The target is the sulfur carrier protein ThiS: MQEQRAPIEIVVNGEPRQVSPGQSVGGLVADLGLTNRRIAVEVNEALVPRSDFQAHELAAGDRVEIVHAIGGG

The starting antibody Fv, numbered sequentially along VH and VL: VH: EVQLVESGGGLVQPGGSLRLSCAASGFTFSYLAMTWVRQAPGKGLEWVSYILSSGRSTYYADSVKGRFTISRDNSKNTLYLQMNSLRAEDTAVYYCARPLVGKVNYAFAVWGQGTLVTVSS VL: DIQMTQSPSSLSASVGDRVTITCQASQDIGDLLNWYQQKPGKAPKLLIYDADTLQTGVPSRFSGSGSGTDFTFTISSLQPEDIATYYCQQTDGDTITFGQGTKVEIK

A model of the two together, with the target as the first chain:
Amino acid sequence: MQEQRAPIEIVVNGEPRQVSPGQSVGGLVADLGLTNRRIAVEVNEALVPRSDFQAHELAAGDRVEIVHAIGGG
Amino acid sequence: EVQLVESGGGLVQPGGSLRLSCAASGFTFSYLAMTWVRQAPGKGLEWVSYILSSGRSTYYADSVKGRFTISRDNSKNTLYLQMNSLRAEDTAVYYCARPLVGKVNYAFAVWGQGTLVTVSS
Amino acid sequence: DIQMTQSPSSLSASVGDRVTITCQASQDIGDLLNWYQQKPGKAPKLLIYDADTLQTGVPSRFSGSGSGTDFTFTISSLQPEDIATYYCQQTDGDTITFGQGTKVEIK
């Protein structure tokens, strides 16, 4: 018997969003059309550097905050 | 009802300090970034500072960097602006504002009524 | 830093006229441009975000267009309640900046 994994729910900039199980921060950024943008990402109040986007797997209940980076020098 | 109410404005001498507060209600404050925008009398809008929902990531306009500190207390649904080394050009109405929910942009959808800061001898 | 140049600085028009305000960015900002209305003594109100998306509750006579460096805000038929100062805002650069504003009056 094959069991399909249900979408997980995260919160992105204060709004609930369904994502596939195993989705990464990098995958989310791509789904939002932001891959080529200068952005900052926090997950559960911790900064996620761009070098970690592809490796950082999202979990149900994660709070994600994405902004266009400002003040970066 | 979504509301932002600023307080703490007043008259202060150059070189002085003042702390502004912004009380938020009607939404989940701890999930959303917040901003301060000011407007000198008879002038346009000037962005001052931005803070992410955690309070850890903060951003400042060059004109206030090093003098102003944005902070938040999510347990009190309150945003703050500590203003030090005040100058005459800091005289303005200070607004707190909140971005659109669920968007990755700096479109400010909710604004308070503002609080006046006057820097003068 | 990205400079925003808004034109004109003021205008007068009759009720029912089409009003056009422009903003020019000093560099390509894609569609990261918002428009606000501010009536005297009031806080600003978001009208349009991401260049062309109308905020909920904003009358359809307001519209925005453009991308890159050149942006246009239009009131298709000016109403008496549209007397205000209008601001563009860019959100792509190292800082957030507003245009200097356009004051719209009824003649």
């Amino acid at each position: 018997m094959q069991e399909q994994r249900a979408p997980i729910e995260i919160v992105v900039n204060g709004e609930p969003r369904q994502v596939s199980p195993g989705q990464s921060v990098g995958g989310l950024v791509a789904d939002l059309g932001l891959t080529n943008r200068r952005i900052a990402v926090e997950v559960n109040e911790a900064l996620v550097p761009r070098s970690d986007f592809q490796a950082h797997e999202l979990a149900a209940g994660d709070r994600v905050e994405i902004v266009h980076a400002i003040g970066g020098g | 009802e979504v509301q932002l109410v600023e307080s703490g404005g007043g008259l202060v001498q150059p070189g002085g300090s003042l702390r502004l507060s912004c009380a938020a209600s009607g939404f989940t404050f701890s999930y959303l970034a917040m901003t301060w925008v000011r407007q000198a009398p008879g002038k346009g809008l000037e962005w001052v500072s931005y803070i992410l929902s955690s309070g850890r990531s903060t951003y400042y306009a060059d004109s206030v960097k090093g003098r102003f500190t944005i902070s938040r207390d999510n347990s009190k649904n309150t945003l703050y602006l500590q203003m030090n080394s005040l100058r005459a050009e800091d005289t303005a109405v200070y607004y707190c504002a909140r971005p659109l929910v669920g968007k990755v942009n700096y479109a400010f959808a909710v604004w308070g009524q503002g609080t006046l800061v006057t820097v003068s001898s | 830093d990205i400079q925003m140049t808004q034109s004109p600085s003021s205008l007068s028009a009759s009720v029912g006229d089409r009003v056009t305000i422009t903003c020019q960015a000093s560099q390509d900002i894609g569609d990261l441009l918002n428009w606000y209305q501010q009536k005297p003594g009031k806080a600003p109100k978001l009208l349009i975000y991401d260049a062309d998306t109308l905020q909920t509750g904003v009358p359809s006579r307001f519209s925005g267009s453009g991308s890159g460096t050149d942006f246009t805000f239009t009131i298709s038929s000016l109403q008496p309640e549209d007397i205000a100062t209008y601001y563009c805002q860019q959100t792509d650069g190292d800082t957030i900046t507003f245009g200097q504003g356009t004051k719209v009056e009824i003649k």

All structures and binding effects here are computed predictions, untested by experiment.

## Mutant 1

VH Tyr31 rests against target Val11, Gly14 and Arg63, VL Gln55 has no stable contact, and VL Gly93 grazes the target. Phenylalanine in place of Tyr31, glutamate in place of Gln55 and aspartate in place of Gly93 would impair predicted recognition. True?

Prediction: Not true; recognition stays steady, and the edits are not kept. Phenylalanine preserves tyrosine's contacts, suggesting that the hydroxyl is dispensable.

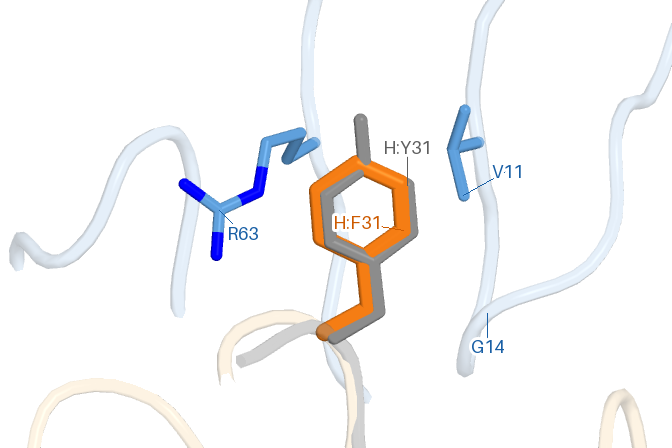
Phenylalanine (new, orange) in place of VH Tyr31 (old, gray), with target Val11, Gly14 and Arg63 (blue). Only one of the repeated predictions is pictured each time, with dashes for its possible hydrogen bonds; the text follows the consensus of the predictions, so the two can differ.

## Mutant 2

In VH, Tyr59 touches target Ile70, Gly102 hydrogen-bonds backbone to backbone with target Asn13, and Val104 nestles against target Leu34, Ile66 and Val67. Say we put serine, phenylalanine and methionine in their respective places. Gain, loss or no real change?

Prediction: A large loss. No reliable bound structure emerges. Added bulk in CDR-H3 may prevent a close fit.

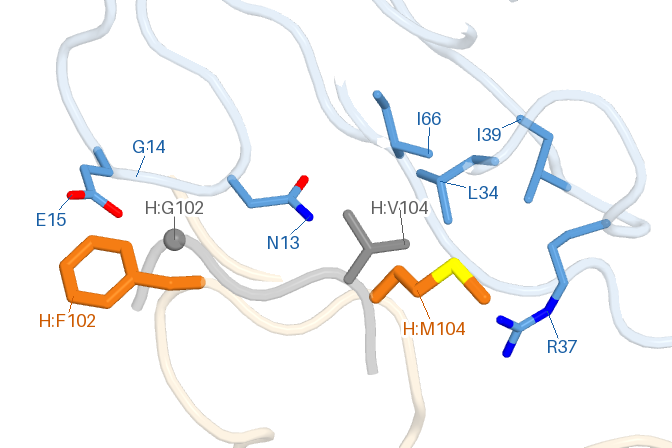
Methionine in place of VH Val104 and phenylalanine in place of VH Gly102, with target Asn13, Leu34 and Ile66.

## Mutant 3

VH Gly102 bonds to target Asn13, while VH Asn105 skims target His68. Should you prioritize serine in place of Gly102 with glutamine in place of Asn105?

Prediction: No; expected binding falls sharply. The binder's placement is again uncertain. Position 102 may need glycine's small size or backbone freedom, though glutamine could share the blame.

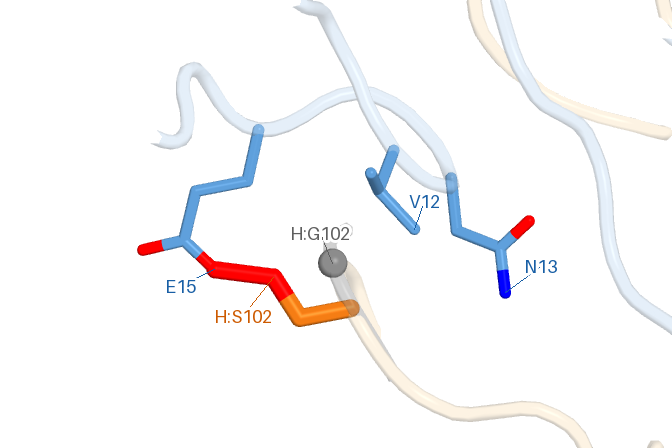
Serine in place of VH Gly102, with target Val12, Asn13 and Glu15.

## Mutant 4

VH Tyr59 lies against target Ile70, and VL Asp92 forms a salt bridge with target Arg37. Does histidine in place of Tyr59, with lysine in place of Asp92, compromise modelled binding?

Prediction: Yes, it does. Histidine still reaches Ile70, but VH Trp47 no longer does. The salt bridge disappears, and lysine's positive charge probably sits poorly near arginine.

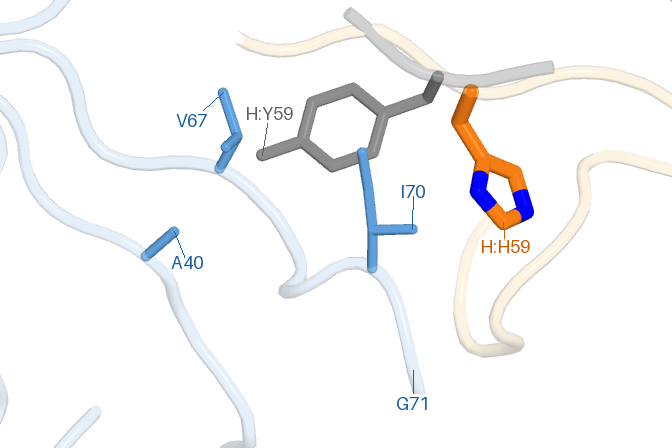
Histidine in place of VH Tyr59, with target Val67 and Ile70.

## Mutant 5

VH Tyr31 touches target Val11, Gly14 and Arg63; VH Leu52 covers target Glu42, Glu65 and Val67; VL Gly93 is peripheral. Phenylalanine, isoleucine and serine in their respective places would impair predicted recognition. True?

Prediction: True. Isoleucine keeps leucine's partners, but phenylalanine loses Val11, VH Ser57 loses its bond to Glu42, and VL Leu32 leaves target Arg37 and His68. The binder may have shifted.

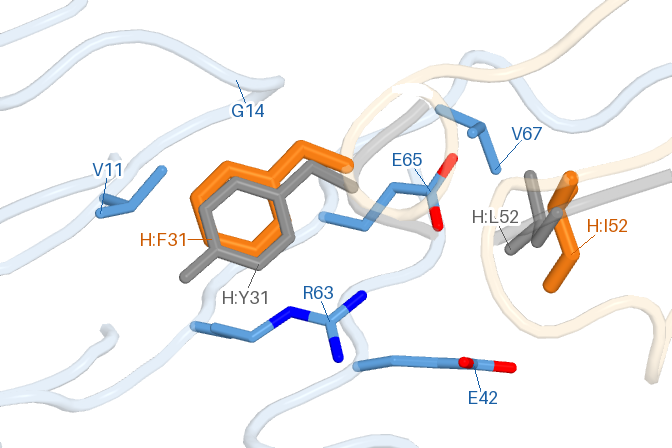
Phenylalanine in place of VH Tyr31 and isoleucine in place of VH Leu52, with target Glu42, Arg63 and Glu65.

## Mutant 6

VH Tyr31 meets target Val11, Gly14 and Arg63, and VH Ser57 bonds to target Glu42. VH Tyr106 spans target Val67, His68 and Ile70, bonding to His68's backbone. Say we put histidine, threonine and asparagine in their respective places. Gain, loss or no real change?

Prediction: Gain, making this the best design so far. Histidine retains only Arg63, threonine keeps the Glu42 bond, and asparagine merely brushes tyrosine's former partners. These sparser contacts do not explain the improvement.

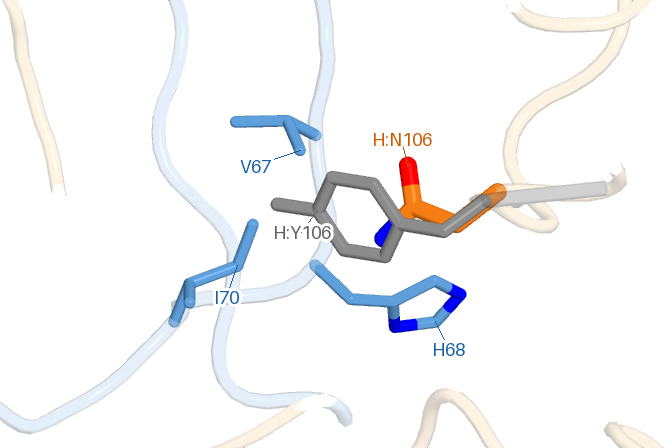
Asparagine in place of VH Tyr106, with target Val67, His68 and Ile70.

## Mutant 7

VH Val101 touches target Gly14 and Glu15. Flanking peripheral VL Gly93, VL Asp92 and Asp94 pair with target Arg37 and Arg38. Should you prioritize asparagine in place of Val101, with glutamine, valine and leucine in place of Asp92, Gly93 and Asp94?

Prediction: No; expected binding falls. Asparagine makes little contact. Glutamine hydrogen-bonds to Arg37 and leucine meets target Ala69, probably poor compensation for losing both salt bridges and Asp94's backbone bond to target Gly71.

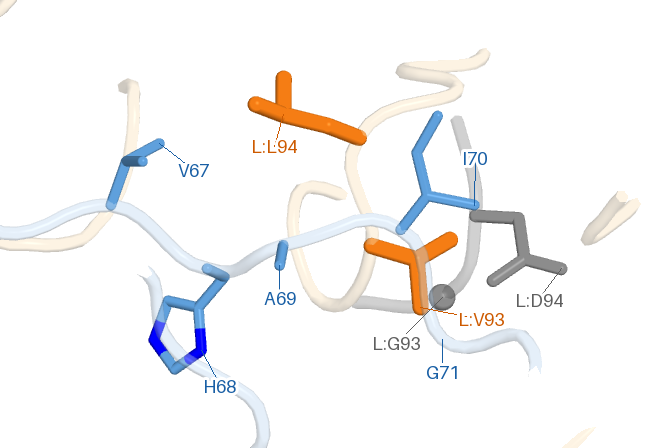
Leucine in place of VL Asp94 and valine in place of VL Gly93, with target Ala69 and Gly71, the old binder overlaid on the new pose.

## Mutant 8

VH Gly102 and Val104 make backbone bonds to target Asn13 and His68, VH Asn106 makes glancing contacts, and VL Asp92 pairs with target Arg37. Does putting serine, isoleucine, valine and glutamate in their respective places compromise modelled binding?

Prediction: Yes, severely, with no dependable bound structure. All three mutants replacing Gly102 end this way, which implicates that position without isolating it.

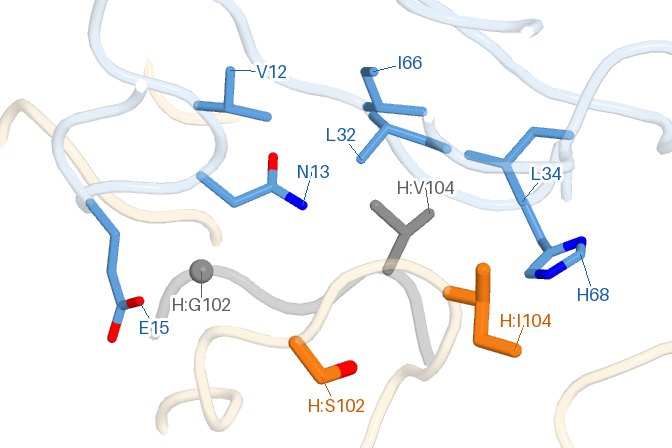
Isoleucine in place of VH Val104 and serine in place of VH Gly102, with target Asn13, Leu34 and His68.

## Mutant 9

VH Leu32 skims the target, VH Ser54 bonds to target Glu42, VL Leu32 rests on target His68, and VL Gly93 grazes target Arg38. Say we put arginine, valine, isoleucine and tyrosine in their respective places. Gain, loss or no real change?

Prediction: A large loss. Isoleucine keeps His68 and tyrosine settles against Arg38, but valine has no hydroxyl for Glu42. That missing bond may contribute, along with VH Val101 losing target Gly14 and Glu15.

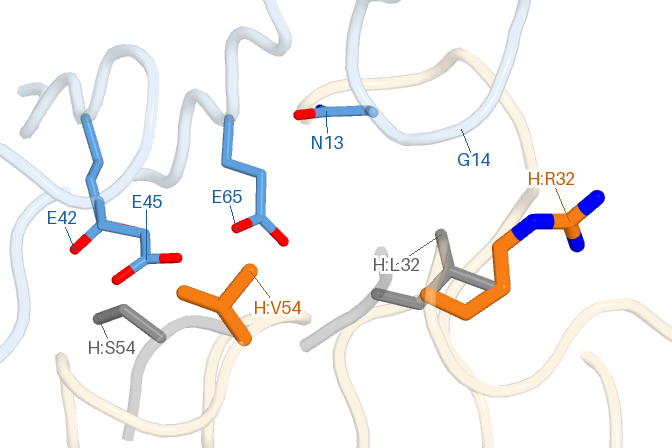
Valine in place of VH Ser54 and arginine in place of VH Leu32, with target Asn13, Glu42 and Glu45.

## Mutant 10

VH Arg56 pairs with target Glu45, VH Val101 touches target Gly14 and Glu15, VL Gly30 grazes target Arg37, and VL Leu32 meets target His68. Should you prioritize proline, leucine, tyrosine and glycine in their respective places?

Prediction: No; expected binding drops steeply. Tyrosine leans on Arg37, but the other three positions lose or loosen their contacts, which likely outweighs that addition.

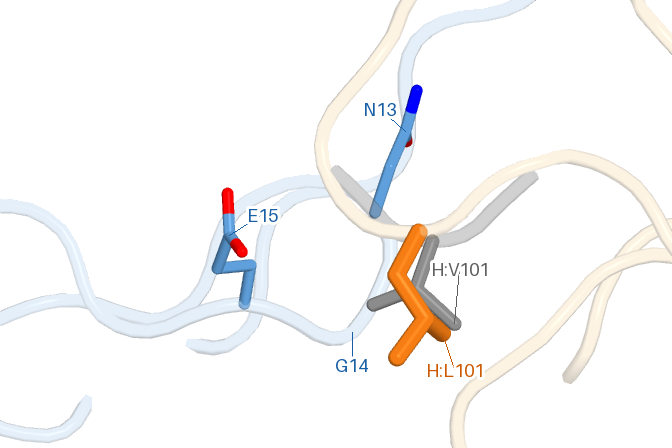
Leucine in place of VH Val101, with target Asn13, Gly14 and Glu15.

## Mutant 11

VH Ser53 holds target Glu65 through backbone and hydroxyl, and VL Asp92 pairs with target Arg37. Threonine in place of Ser53, with glycine in place of Asp92, would impair predicted recognition. True?

Prediction: Not true; recognition is about level, and neither edit is kept. Threonine preserves both bonds and adds packing against Glu65. This may offset losing the salt bridges to Arg37 and, from VL Asp94, to target Arg38.

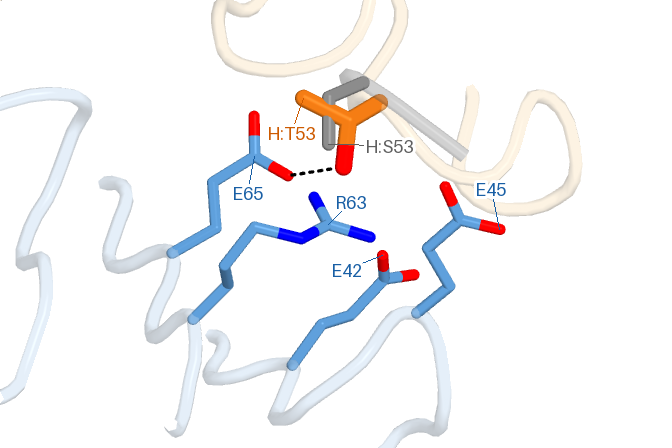
Threonine in place of VH Ser53, with target Glu42 and Glu65.

## Mutant 12

VH His31 touches target Arg63, VH Arg56 holds target Glu45 by a salt bridge and a hydrogen bond, and VL Gly30 skims target Arg37. Say we put phenylalanine, serine and glutamate in their respective places. Gain, loss or no real change?

Prediction: Loss. Phenylalanine keeps Arg63 and glutamate pairs with Arg37, so serine's failure to hold Glu45 is a plausible cause.

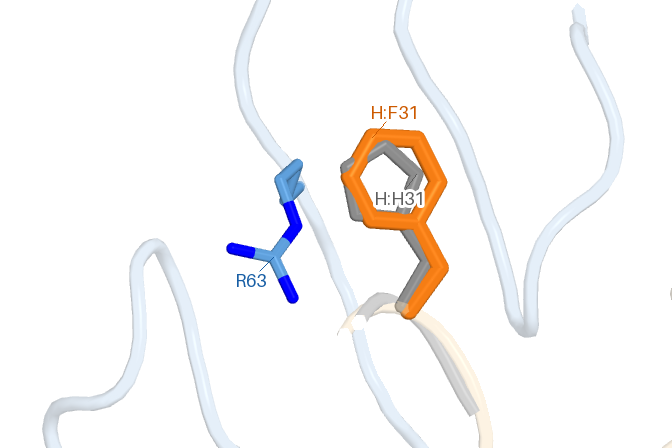
Phenylalanine in place of VH His31, with target Arg63.

## Mutant 13

VH Ala33 and Ser53 bond to target Glu65, VH Leu100 has no lasting contact, and VL Thr95 brushes target Ile70. Should you prioritize glycine, threonine, proline and serine in their respective places?

Prediction: Yes; expected binding rises, and this becomes the best design so far. The Glu65 bonds persist and threonine adds packing, while proline and serine touch only lightly. Elsewhere, VH Leu32 meets target Asn13, and VH Ser54 and Asn106 gain bonds to target Glu42 and His68. Together, the edits may seat the loops better.

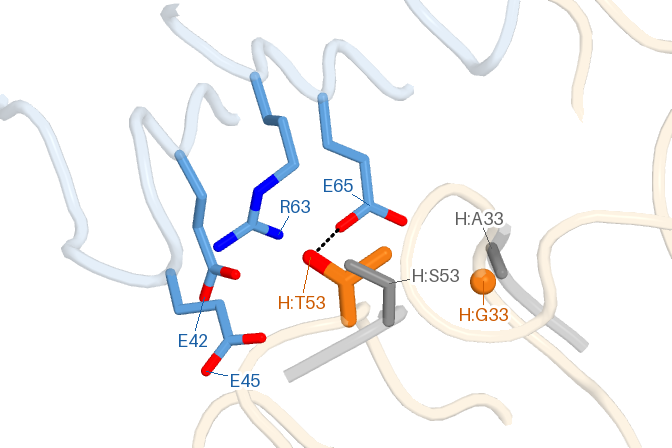
Threonine in place of VH Ser53 and glycine in place of VH Ala33, with target Glu42 and Glu65.

## Mutant 14

VL Gly30 now lacks a steady partner, and VL Asp92 bonds through its backbone to target Arg38. Does aspartate in place of Gly30, with glycine in place of Asp92, compromise modelled binding?

Prediction: No, it roughly matches the best design so far, which stands. Both new residues only graze the target, and VL Asp94 loses its salt bridge to Arg38. Asp92 appears dispensable here.

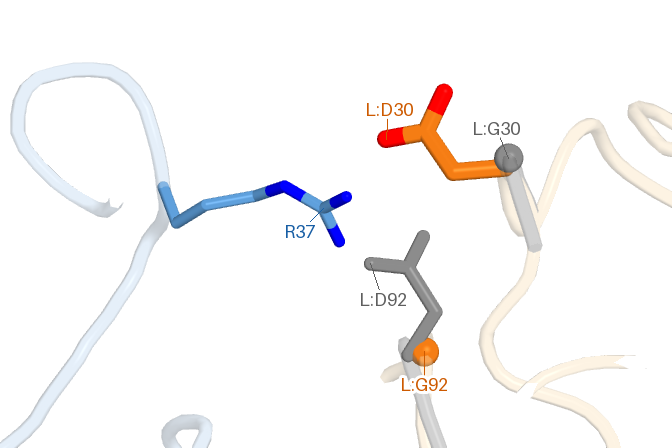
Glycine in place of VL Asp92 and aspartate in place of VL Gly30, with target Arg37.

## Mutant 15

VH Ser54 bonds to target Glu42, VH Arg56 bonds to target Glu45's backbone, and VL Asp31 pairs with target Arg37. Histidine, tyrosine and proline in their respective places would impair predicted recognition. True?

Prediction: True. Histidine bonds to target Asn44 and Arg63, and tyrosine lies against Glu45, but these apparently cannot replace the original hydrogen bonds and salt bridge.

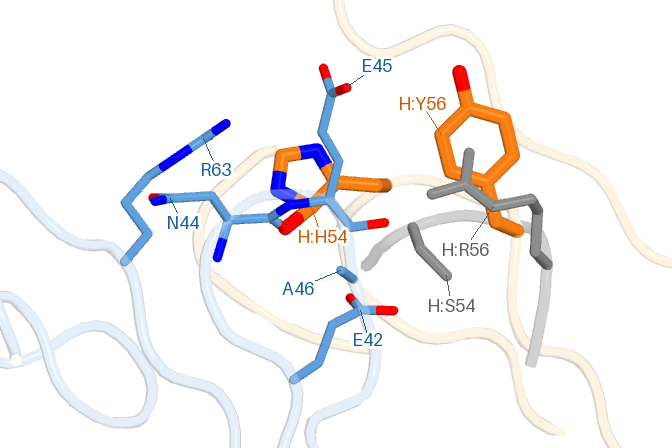
Histidine in place of VH Ser54 and tyrosine in place of VH Arg56, with target Glu42, Asn44 and Glu45.

## Mutant 16

VH Leu52 covers target Glu42, Glu65 and Val67, and VL Asp31 pairs with target Arg37. Say we put phenylalanine in place of Leu52 and asparagine in place of Asp31. Gain, loss or no real change?

Prediction: Loss. The ring also reaches target Ala40, but VH Ser54 loses its backbone bond to Glu42, and neutral asparagine forfeits the salt bridge. Either could be responsible.

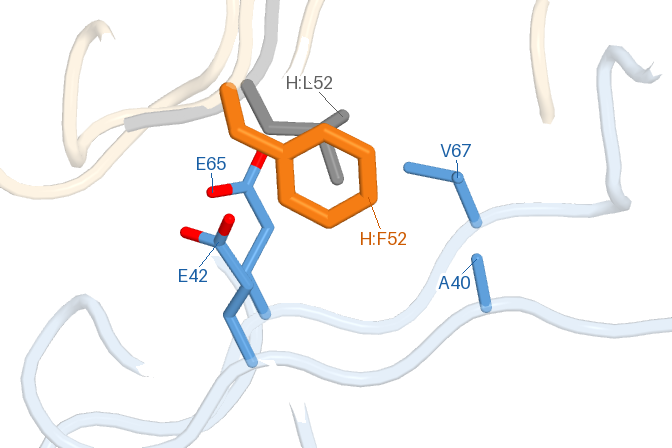
Phenylalanine in place of VH Leu52, with target Ala40, Glu42, Glu65 and Val67.

## Mutant 17

VH Thr53 bonds to and presses against target Glu65, while VL Leu32 rests on target His68. Should you prioritize serine in place of Thr53 with alanine in place of Leu32?

Prediction: No; expected binding falls. Serine keeps the hydrogen bonds, but both smaller side chains lose their packing, and VH Ser54 loses its backbone bond to target Glu42. Close fit seems to matter alongside polar pairing.

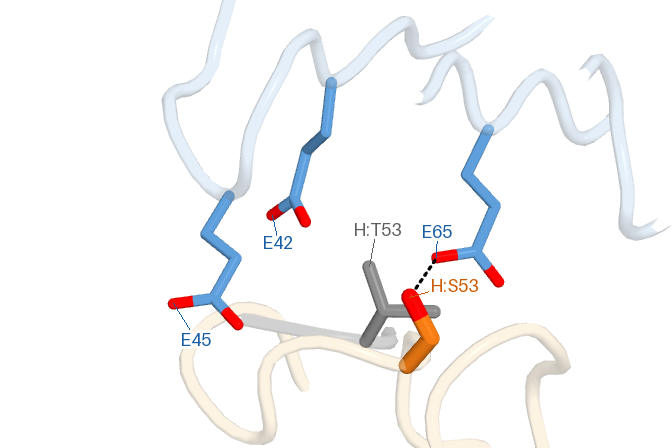
Serine in place of VH Thr53, with target Glu42, Glu45 and Glu65.

## Mutant 18

VH Asn105 skims target His68, and VL Asp92's backbone bonds to target Arg38. Does threonine in place of Asn105, with glycine in place of Asp92, compromise modelled binding?

Prediction: No, it is an improvement, and both edits stay. Each new residue only brushes the old partner, so contacts do not explain the gain. Earlier mutants with Gly92 were neutral, hinting at threonine or the combination.

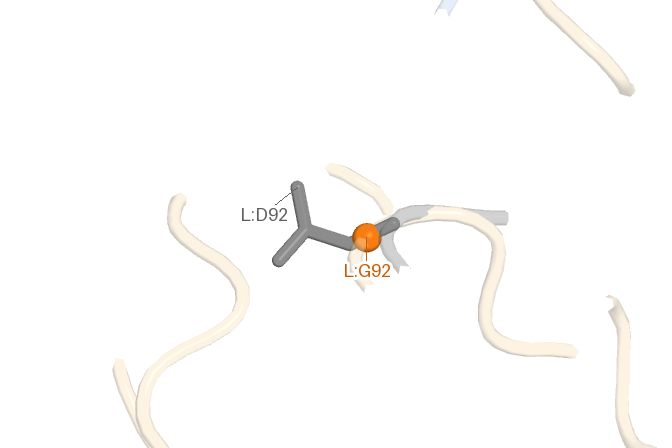
Glycine in place of VL Asp92, with no target residue close enough to draw.

## What ThiS wants from a binder

Mutant 18 is the best overall, predicted to bind far better than the start. It carries VH His31, Gly33, Thr53, Thr57, Pro100, Thr105 and Asn106, plus VL Gly92 and Ser95.

Its sequence: VH: EVQLVESGGGLVQPGGSLRLSCAASGFTFSHLGMTWVRQAPGKGLEWVSYILTSGRTTYYADSVKGRFTISRDNSKNTLYLQMNSLRAEDTAVYYCARPPVGKVTNAFAVWGQGTLVTVSS VL: DIQMTQSPSSLSASVGDRVTITCQASQDIGDLLNWYQQKPGKAPKLLIYDADTLQTGVPSRFSGSGSGTDFTFTISSLQPEDIATYYCQQTGGDSITFGQGTKVEIK

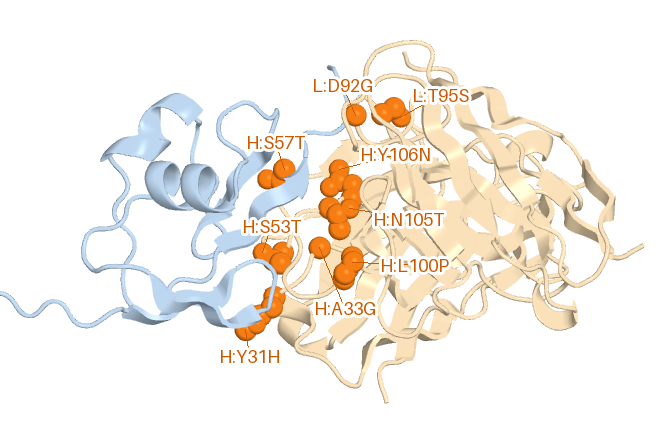
The final complex, with ThiS pale blue, the binder pale orange and changed side chains as orange spheres.

Because edits came in groups, preferences at single positions are inferences. The predictions favor small hydroxyl side chains facing target Glu65 and Glu42, supplied by VH Thr53, Ser54 and Thr57. Beside them, they favor VH Leu52 for packing and VH Arg56 for reaching target Glu45.

In CDR-H3, they favor compact residues: VH Val101 and Gly102 along target Asn13 to Glu15, and VH Val104 against hydrophobic target Leu34 and Ile66. Aromatic VH Trp47, Tyr50 and Tyr59 surround target Ile70. In VL, they favor acidic Asp31 and Asp94 opposite target Arg37 and Arg38, with Leu32 large enough to reach target His68.

They argue against replacing VH Gly102, enlarging VH Leu52 or Ser54, shrinking VL Leu32, neutralizing VL Asp31 or Asp94, or placing a positive charge at VL position 92.